The target is a rubrerythrin diiron-binding domain-containing protein from Chloroflexota.

Target sequence: MTKRDLSLLDAIRIGMEAEKKAAAFYADAAQQTGNPLGRRLLEQLAEFERHHYRELAALERSLREQGTFIEYTGRTLEMPAPSEVEDVEESNKMSLMGIITKAIETERKAEKRYTDLVEQTTDPAGQSMFERLADEEHTHYLILSKAYWSLNNQGVWNWSV

Starting minibinder sequence: RRYKDRFYRRQYEFFFERFKEFFEEFAEKLRSSGKDSSNPSAKKLLKNFLDFMAFFARILAKE

Co-folded model of the target and the binder:
Amino acid sequence: MTKRDLSLLDAIRIGMEAEKKAAAFYADAAQQTGNPLGRRLLEQLAEFERHHYRELAALERSLREQGTFIEYTGRTLEMPAPSEVEDVEESNKMSLMGIITKAIETERKAEKRYTDLVEQTTDPAGQSMFERLADEEHTHYLILSKAYWSLNNQGVWNWSV
Amino acid sequence: RRYKDRFYRRQYEFFFERFKEFFEEFAEKLRSSGKDSSNPSAKKLLKNFLDFMAFFARILAKE
């Protein structure tokens, strides 16, 4: 096993821990969110990050045991329809804005991590997987940033893309 | 380097879309109120935009 292979495995394991922490963060944030629309989004994000953890764990195992990358076909975030509860204000807005800020920072860091992994990977399947993961984290960043804008300006959850 | 440039580029693309939306909405509010910059609706939109700009700058600075 080369020095580059060990460095890549370490980077993947760091990503696994980050995804586990992100899933726990989103699950906890959902529990703190009174508005059902916002809570459902945060729950969907928690499950999405658990999915990322599972795929990275499968990759780590395949690389360690067989030296092979896996194919990652991606996952689509199931977003609640934002128009159904637009007039319901978030009762915990001030605390929640801080939570959303941390979420946005976390997603930006995750996107950068996968972007860096594409640079560290020469195998086409590996590059494709990390590029897809980076794209998915970018989508999360966009959704959360739009929610931030709507909560700040109007006090409601809205992430229309 | 290509992937890193793309990462930074699309961070800014979201920002520029919000700036375009703000500019269009702000101009419309001024037009409809006869260009009165003290218009409460226009002032609120400007404050919200400046808050967003400050927020986004903090996010980018945490690199």
């Amino acid at each position: 096993m080369t020095k580059r292979d060990l460095s890549l495995l370490d980077a993947i394991r760091i990503g696994m821990e980050a995804e586990k922490k992100a899933a726990a963060f989103y699950a906890d944030a959902a529990q703190q969110t009174g508005n059902p629309l916002g809570r459902r989004l945060l729950e969907q994000l928690a499950e999405f990050e658990r999915h990322h953890y599972r795929e990275l764990a499968a990759l780590e195992r395949s690389l360690r045991e067989q030296g092979t990358f896996i194919e990652y076909t991606g996952r689509t975030l199931e977003m609640p329809a934002p128009s159904e509860v637009e007039d319901v204000e978030e009762s915990n807005k001030m605390s929640l804005m801080g939570i959303i800020t941390k979420a946005i920072e976390t997603e930006r860091k995750a996107e950068k991590r996968y972007t860096d992994l594409v640079e560290q990977t020469t195998d086409p399947a590996g590059q494709s997987m990390f590029e897809r993961l980076a794209d998915e984290e970018h989508t999360h960043y966009l959704i959360l940033s739009k929610a931030y804008w709507s909560l700040n300006n109007q006090g409601v959850w809205n992430w229309s893309v | 380097r290509r992937y890193k440039d793309r990462f930074y580029r699309r961070q800014y693309e979201f920002f520029f879309e919000r700036f375009k939306e703000f500019f269009e909405e702000f101009a419309e509010k001024l037009r409809s109120s006869g260009k009165d910059s003290s218009n409460p609706s226009a002032k609120k939109l400007l404050k919200n935009f400046l808050d967003f700009m400050a927020f986004f700058a903090r996010i980018l600075a945490k690199e």

All structures and binding changes here are computed predictions, not laboratory observations.

What happens when the starting binder, our initial reference, receives F49I and E63D?

Result: The pair is predicted to be harmless, and the reference stays. I49 in helix 2 nearly loses the packing F49 had on target W149, but binder F22 now meets that ring, perhaps compensating. At the binder's tip, D63 preserves the salt bridge to target R108 and the packing on K112.

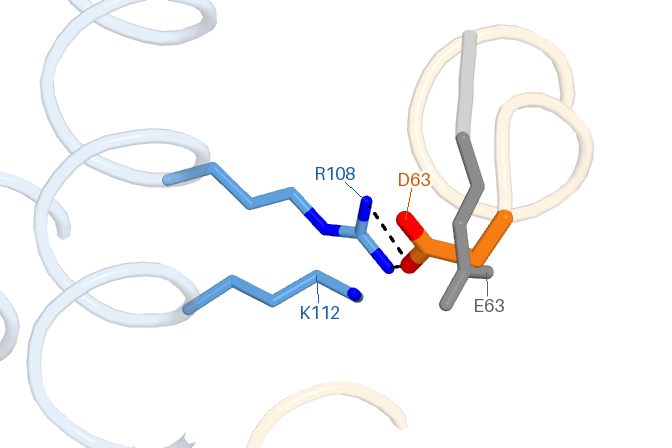
E63D beside target R108 and K112, with the old side chain gray, the new one orange and target residues blue. Throughout, dashed lines are the polar contacts of just the one model drawn; the description keeps to bonds found in a majority of the models.

How does a mutant with R6H and R10Y in helix 1 fare?

Result: The modelled interaction gets weaker. In the reference, R6 forms salt bridges with target E131 and D135, and R10 with E111 and D135. The mutant cannot be placed reliably, but removing two positive charges from this acidic patch is a likely cause.

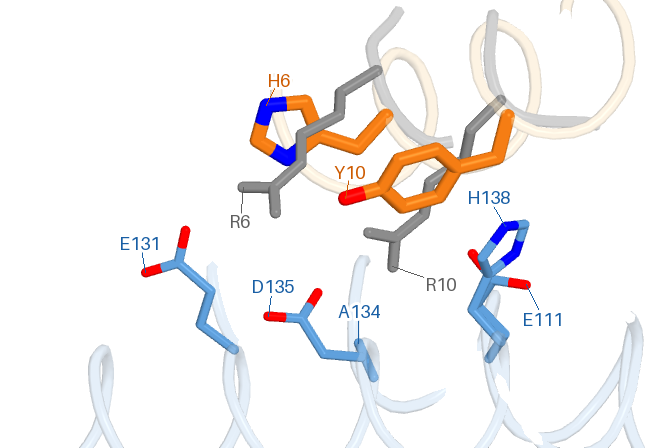
R6H and R10Y overlaid on the earlier pose, near target E111, E131, D135 and H138.

What do Y8Q and F14D, also in helix 1, do?

Result: Their predicted effect is negative, and the binding mode becomes uncertain. Y8 only grazes the target, whereas F14 rests on its L142, S145 and K146. A small, charged aspartate probably replaces that nonpolar surface poorly.

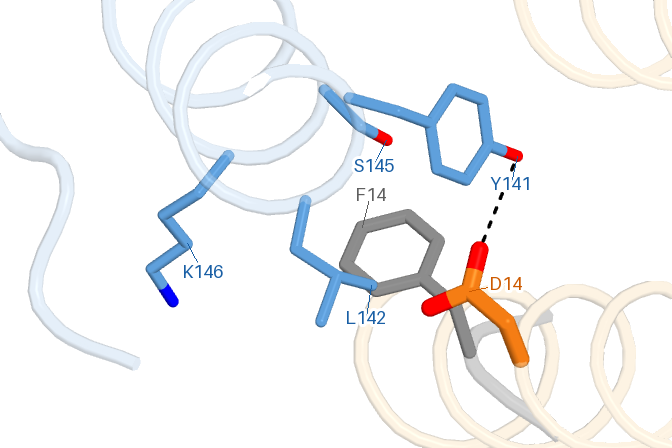
F14D with target Y141, L142, S145 and K146.

What if R10Q is combined with E63W?

Result: This mutant comes out behind in the prediction, with no dependable pose. Neutral side chains cannot reproduce R10's salt bridges to target E111 and D135, or E63's to R108. Either loss could matter.

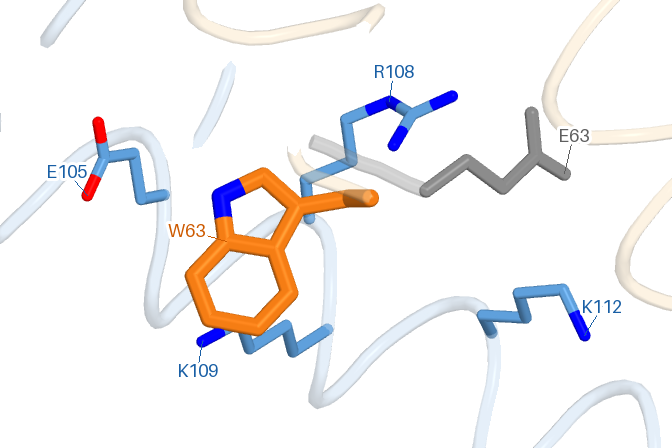
E63W overlaid on the earlier pose, near target E105, R108, K109 and K112.

How do F7L in helix 1 and N48F in helix 2 affect the binder?

Result: They are predicted to be very harmful. F7 lies against target R108, E111 and K112, whose side chains offer carbon-rich stems, while N48 hydrogen-bonds to target N153. The new arrangement is unresolved, but leucine offers less surface and a phenyl ring cannot make that bond.

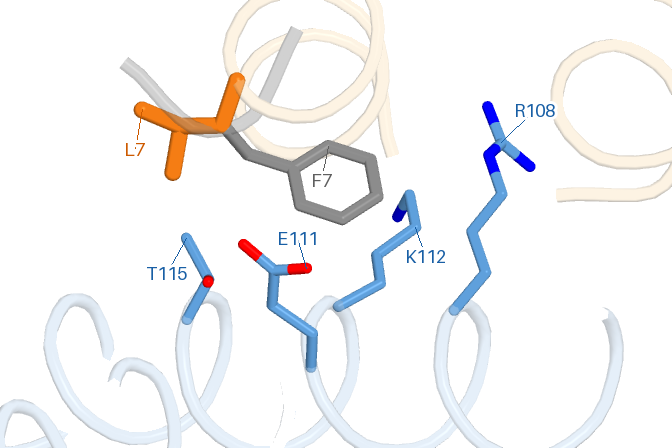
F7L overlaid on the earlier pose, near target R108, E111, K112 and T115.

What comes of pairing R10A with F52W?

Result: The predicted effect is negative, and the model settles on no clear pose. Alanine gives up R10's salt bridges and its packing on target H138. Tryptophan may also crowd target W149, which F52 touches, although the lost charge could be explanation enough.

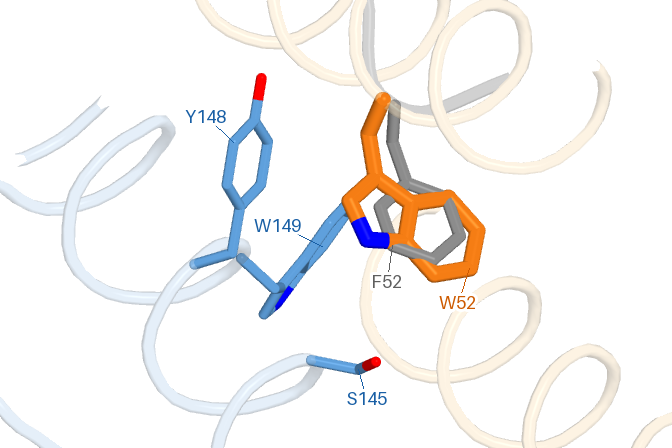
F52W with target S145, Y148 and W149.

What about Y3N, I59K and K62Y together?

Result: The modelled interaction gets much weaker, leaving the new contacts unknown. In the reference, Y3 packs on target V118 and E131, I59 on I104 and E105, and K62 forms a salt bridge with E105. The mutant puts polar groups at two packing positions and removes that bridge, all plausible costs.

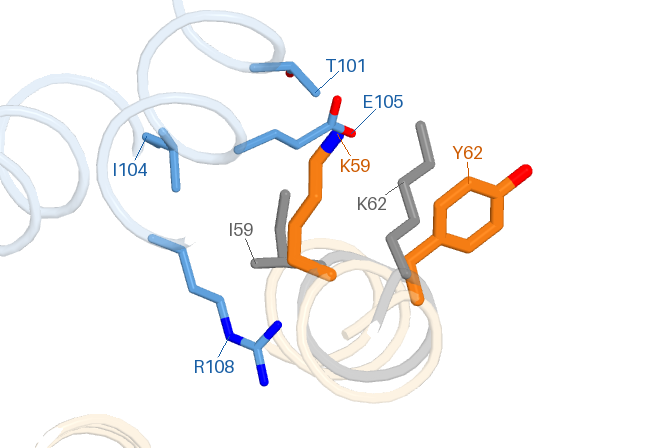
I59K and K62Y overlaid on the earlier pose, near target T101, I104, E105 and R108.

How does the binder respond to K4R and E17S in helix 1?

Result: The mutant comes out ahead in the prediction and becomes the reference. K4 sat near the like-charged target K112, while R4 packs on target E119 and makes a backbone hydrogen bond with it. Position 17 has no lasting contact either way, so R4 is the likelier contributor, though it is not tested alone.

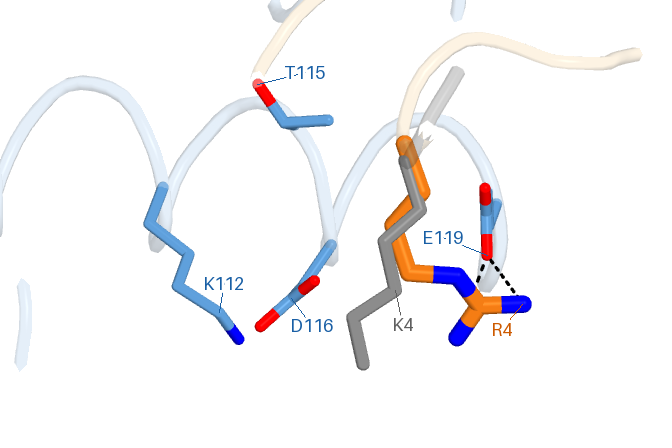
K4R with target K112, T115, D116 and E119.

What follows from adding Q11S and E63Q?

Result: The predicted effect is strongly negative, with no trustworthy pose. Q11 in helix 1 hydrogen-bonds to target R108, E111 and Y141, a network that serine is probably too short to span. E63 hardly reaches the target in this reference, which points suspicion toward position 11.

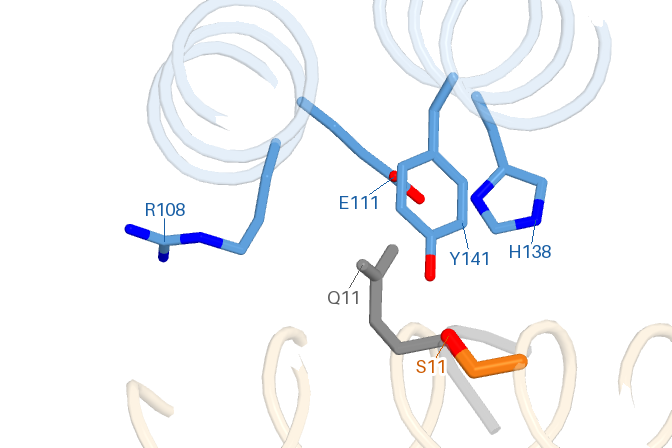
Q11S with target R108, E111, H138 and Y141.

How do L60Y and E63F, near the binder's C-terminus, perform?

Result: They are predicted to be harmful. Y60, like L60, only brushes the target. F63 adds packing on target R108 and K112, and binder I59 reaches R108, while binder F56 loses target S145. These contacts do not clearly explain the decline.

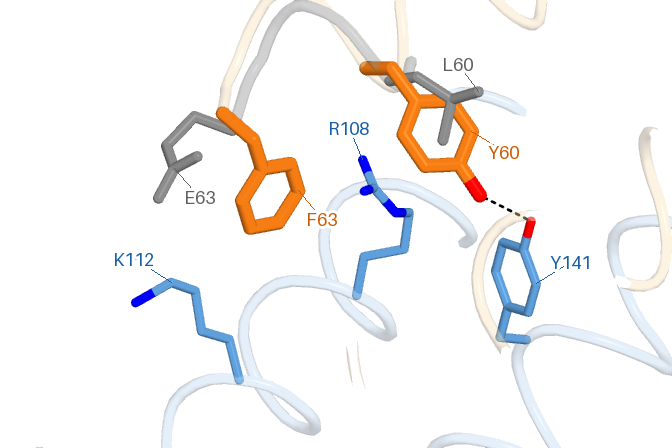
L60Y and E63F with target R108, K112 and Y141.

What changes with Y3L, F49W and D51Q?

Result: The modelled interaction gets stronger, and all three substitutions enter the reference. L3 keeps Y3's packing on target V118, and Q51, like D51, skims target N152. F49 had no stable contact in the preceding reference, but the larger W49 reaches target W149. That aromatic contact may outweigh the loss of binder R4's bond to E119 and F56's packing on S145.

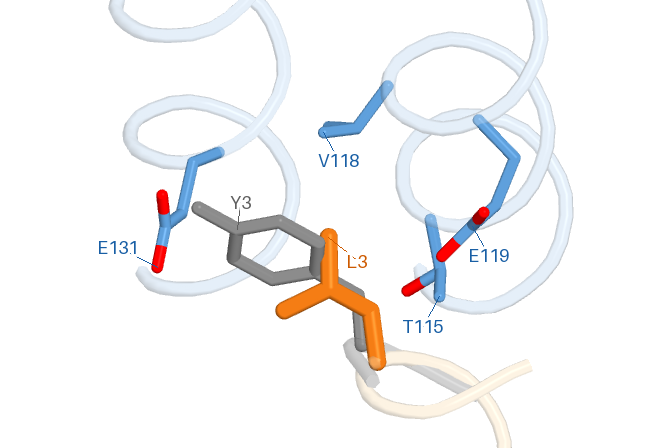
Y3L with target T115, V118, E119 and E131.

What do F52P and L60M in helix 2 bring?

Result: The prediction is essentially unchanged, so the reference stands. Although proline often disturbs helices, P52 keeps F52's packing on target Y148 and W149 and adds N152. M60 remains peripheral. Gains and losses elsewhere may cancel: binder M53 finds target W149, for example, while I59 leaves I104.

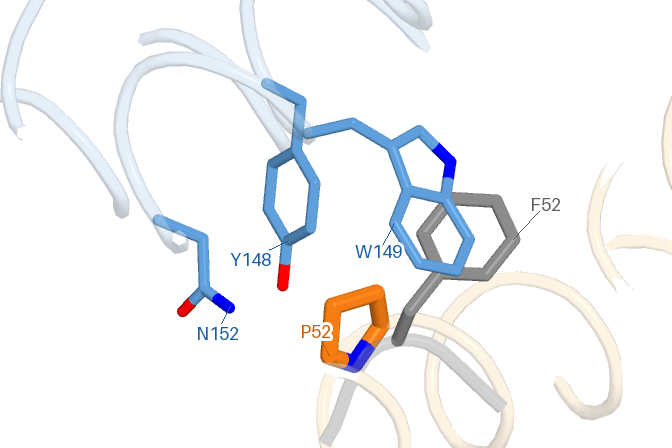
F52P with target Y148, W149 and N152.

What happens with K62S and E63Q in the terminal loop?

Result: The predicted effect is positive, and both are carried forward. S62 still packs on target E105 and adds a backbone hydrogen bond with R108. Q63 trades packing on R108 for a backbone bond with target K109, and binder R10 gains a hydrogen bond to H138. Neutral polar residues may let the tail settle better. E63Q is evidently tolerable here, which further implicates Q11S in the earlier drop.

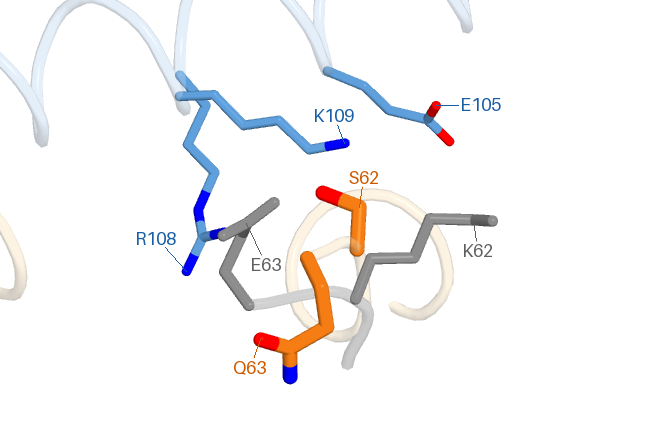
K62S and E63Q with target E105, R108 and K109.

How does a mutant carrying R6D, K44Y and Q51N compare?

Result: It comes out far behind in the prediction, and its placement is uncertain. K44 and Q51 have little or no target contact. R6D, however, puts a negative charge where arginine paired with target E131 and D135, making repulsion the likeliest explanation.

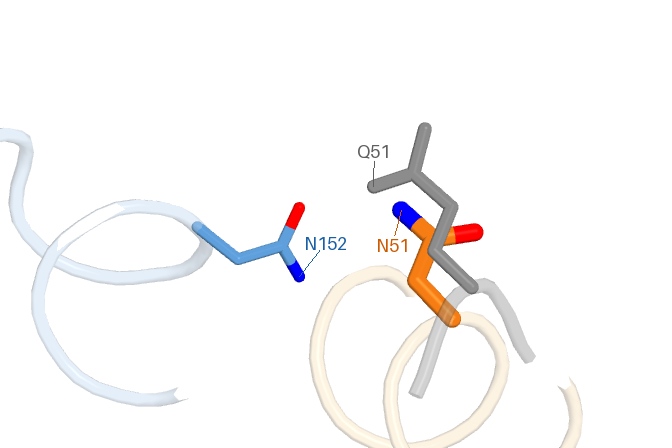
Q51N with target N152.

What is the effect of R18M and S32N in helix 1?

Result: The modelled interaction becomes much weaker. M18 keeps R18's packing on target W149 and adds K146, while position 32 stays clear of the target. Despite some gains, including a salt bridge from binder E21 to K146, three links disappear: R6 to target E131, R10 to H138, and Q11's backbone bond with Y141. These losses may be responsible, though why they arise is unclear.

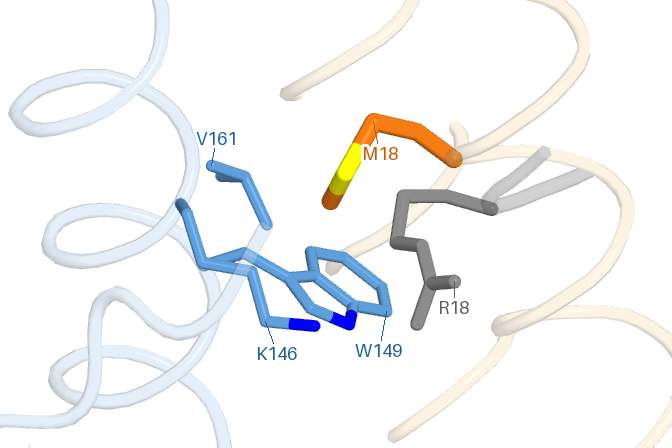
R18M with target K146, W149 and V161.

And if R18M is paired with Q11S?

Result: The combination is predicted to be very harmful. The binder shifts, and S11 hydrogen-bonds to target H138 in place of Q11's links to E111 and Y141. M18 again touches K146 and W149, but binder R10 loses its salt bridge to E111, and L3 and F7 slide to other partners. Helix 1 seems to slip out of register, though neither substitution is isolated.

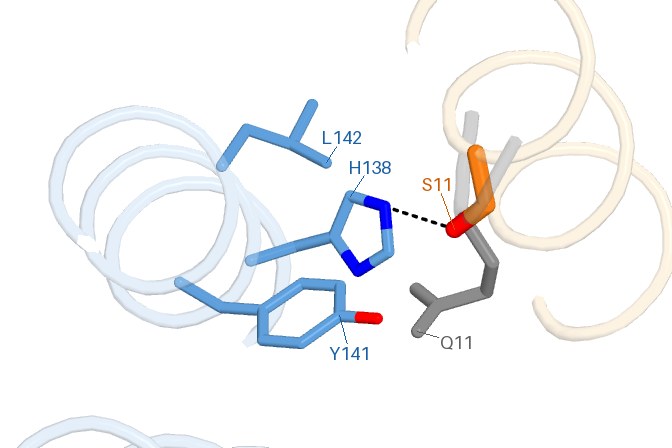
Q11S with the old binder overlaid on the new pose, near target H138, Y141 and L142.

The best design, far ahead of the start in the prediction, carries Y3L, K4R, E17S, F49W, D51Q, K62S and E63Q.

Final sequence: RRLRDRFYRRQYEFFFSRFKEFFEEFAEKLRSSGKDSSNPSAKKLLKNWLQFMAFFARILASQ

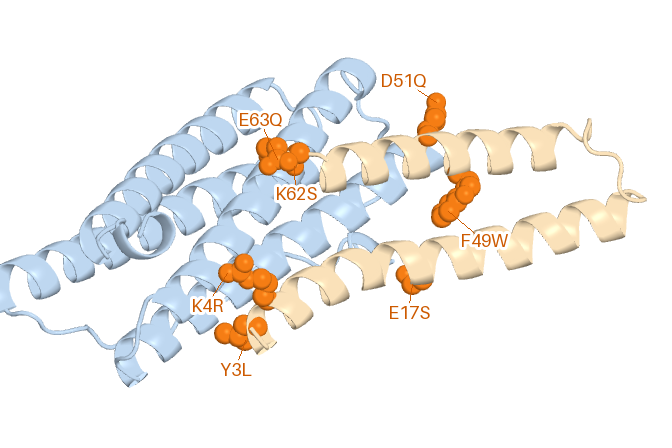
The final complex, with the target pale blue, the binder pale orange and side chains that differ from the start as orange spheres.

For this target, the predictions favor positive charge along helix 1. Binder R6 and R10 pair with the acidic patch of target E111, E131 and D135, and R4 ends up paired with D116. Position 11 appears to need glutamine's reach toward E111 and Y141.

Nonpolar packing surrounds these links: binder L3 on target V118, F7 on R108, E111 and K112, and F14 on L142, S145 and K146. Binder R18, W49 and F52 gather around target W149, although position 52 also tolerates proline. F55 and I59 cover target I104. At the edges, the predictions favor polar side chains: N48 beside target N152 and N153, and a neutral tail beside R108 and K109.

The predictions argue against removing the arginines at 6, 10 or 18, shortening Q11, shrinking F7, charging positions 14 or 59, and placing aromatic rings at 63. Because substitutions always come in groups here, each single-position preference remains an inference.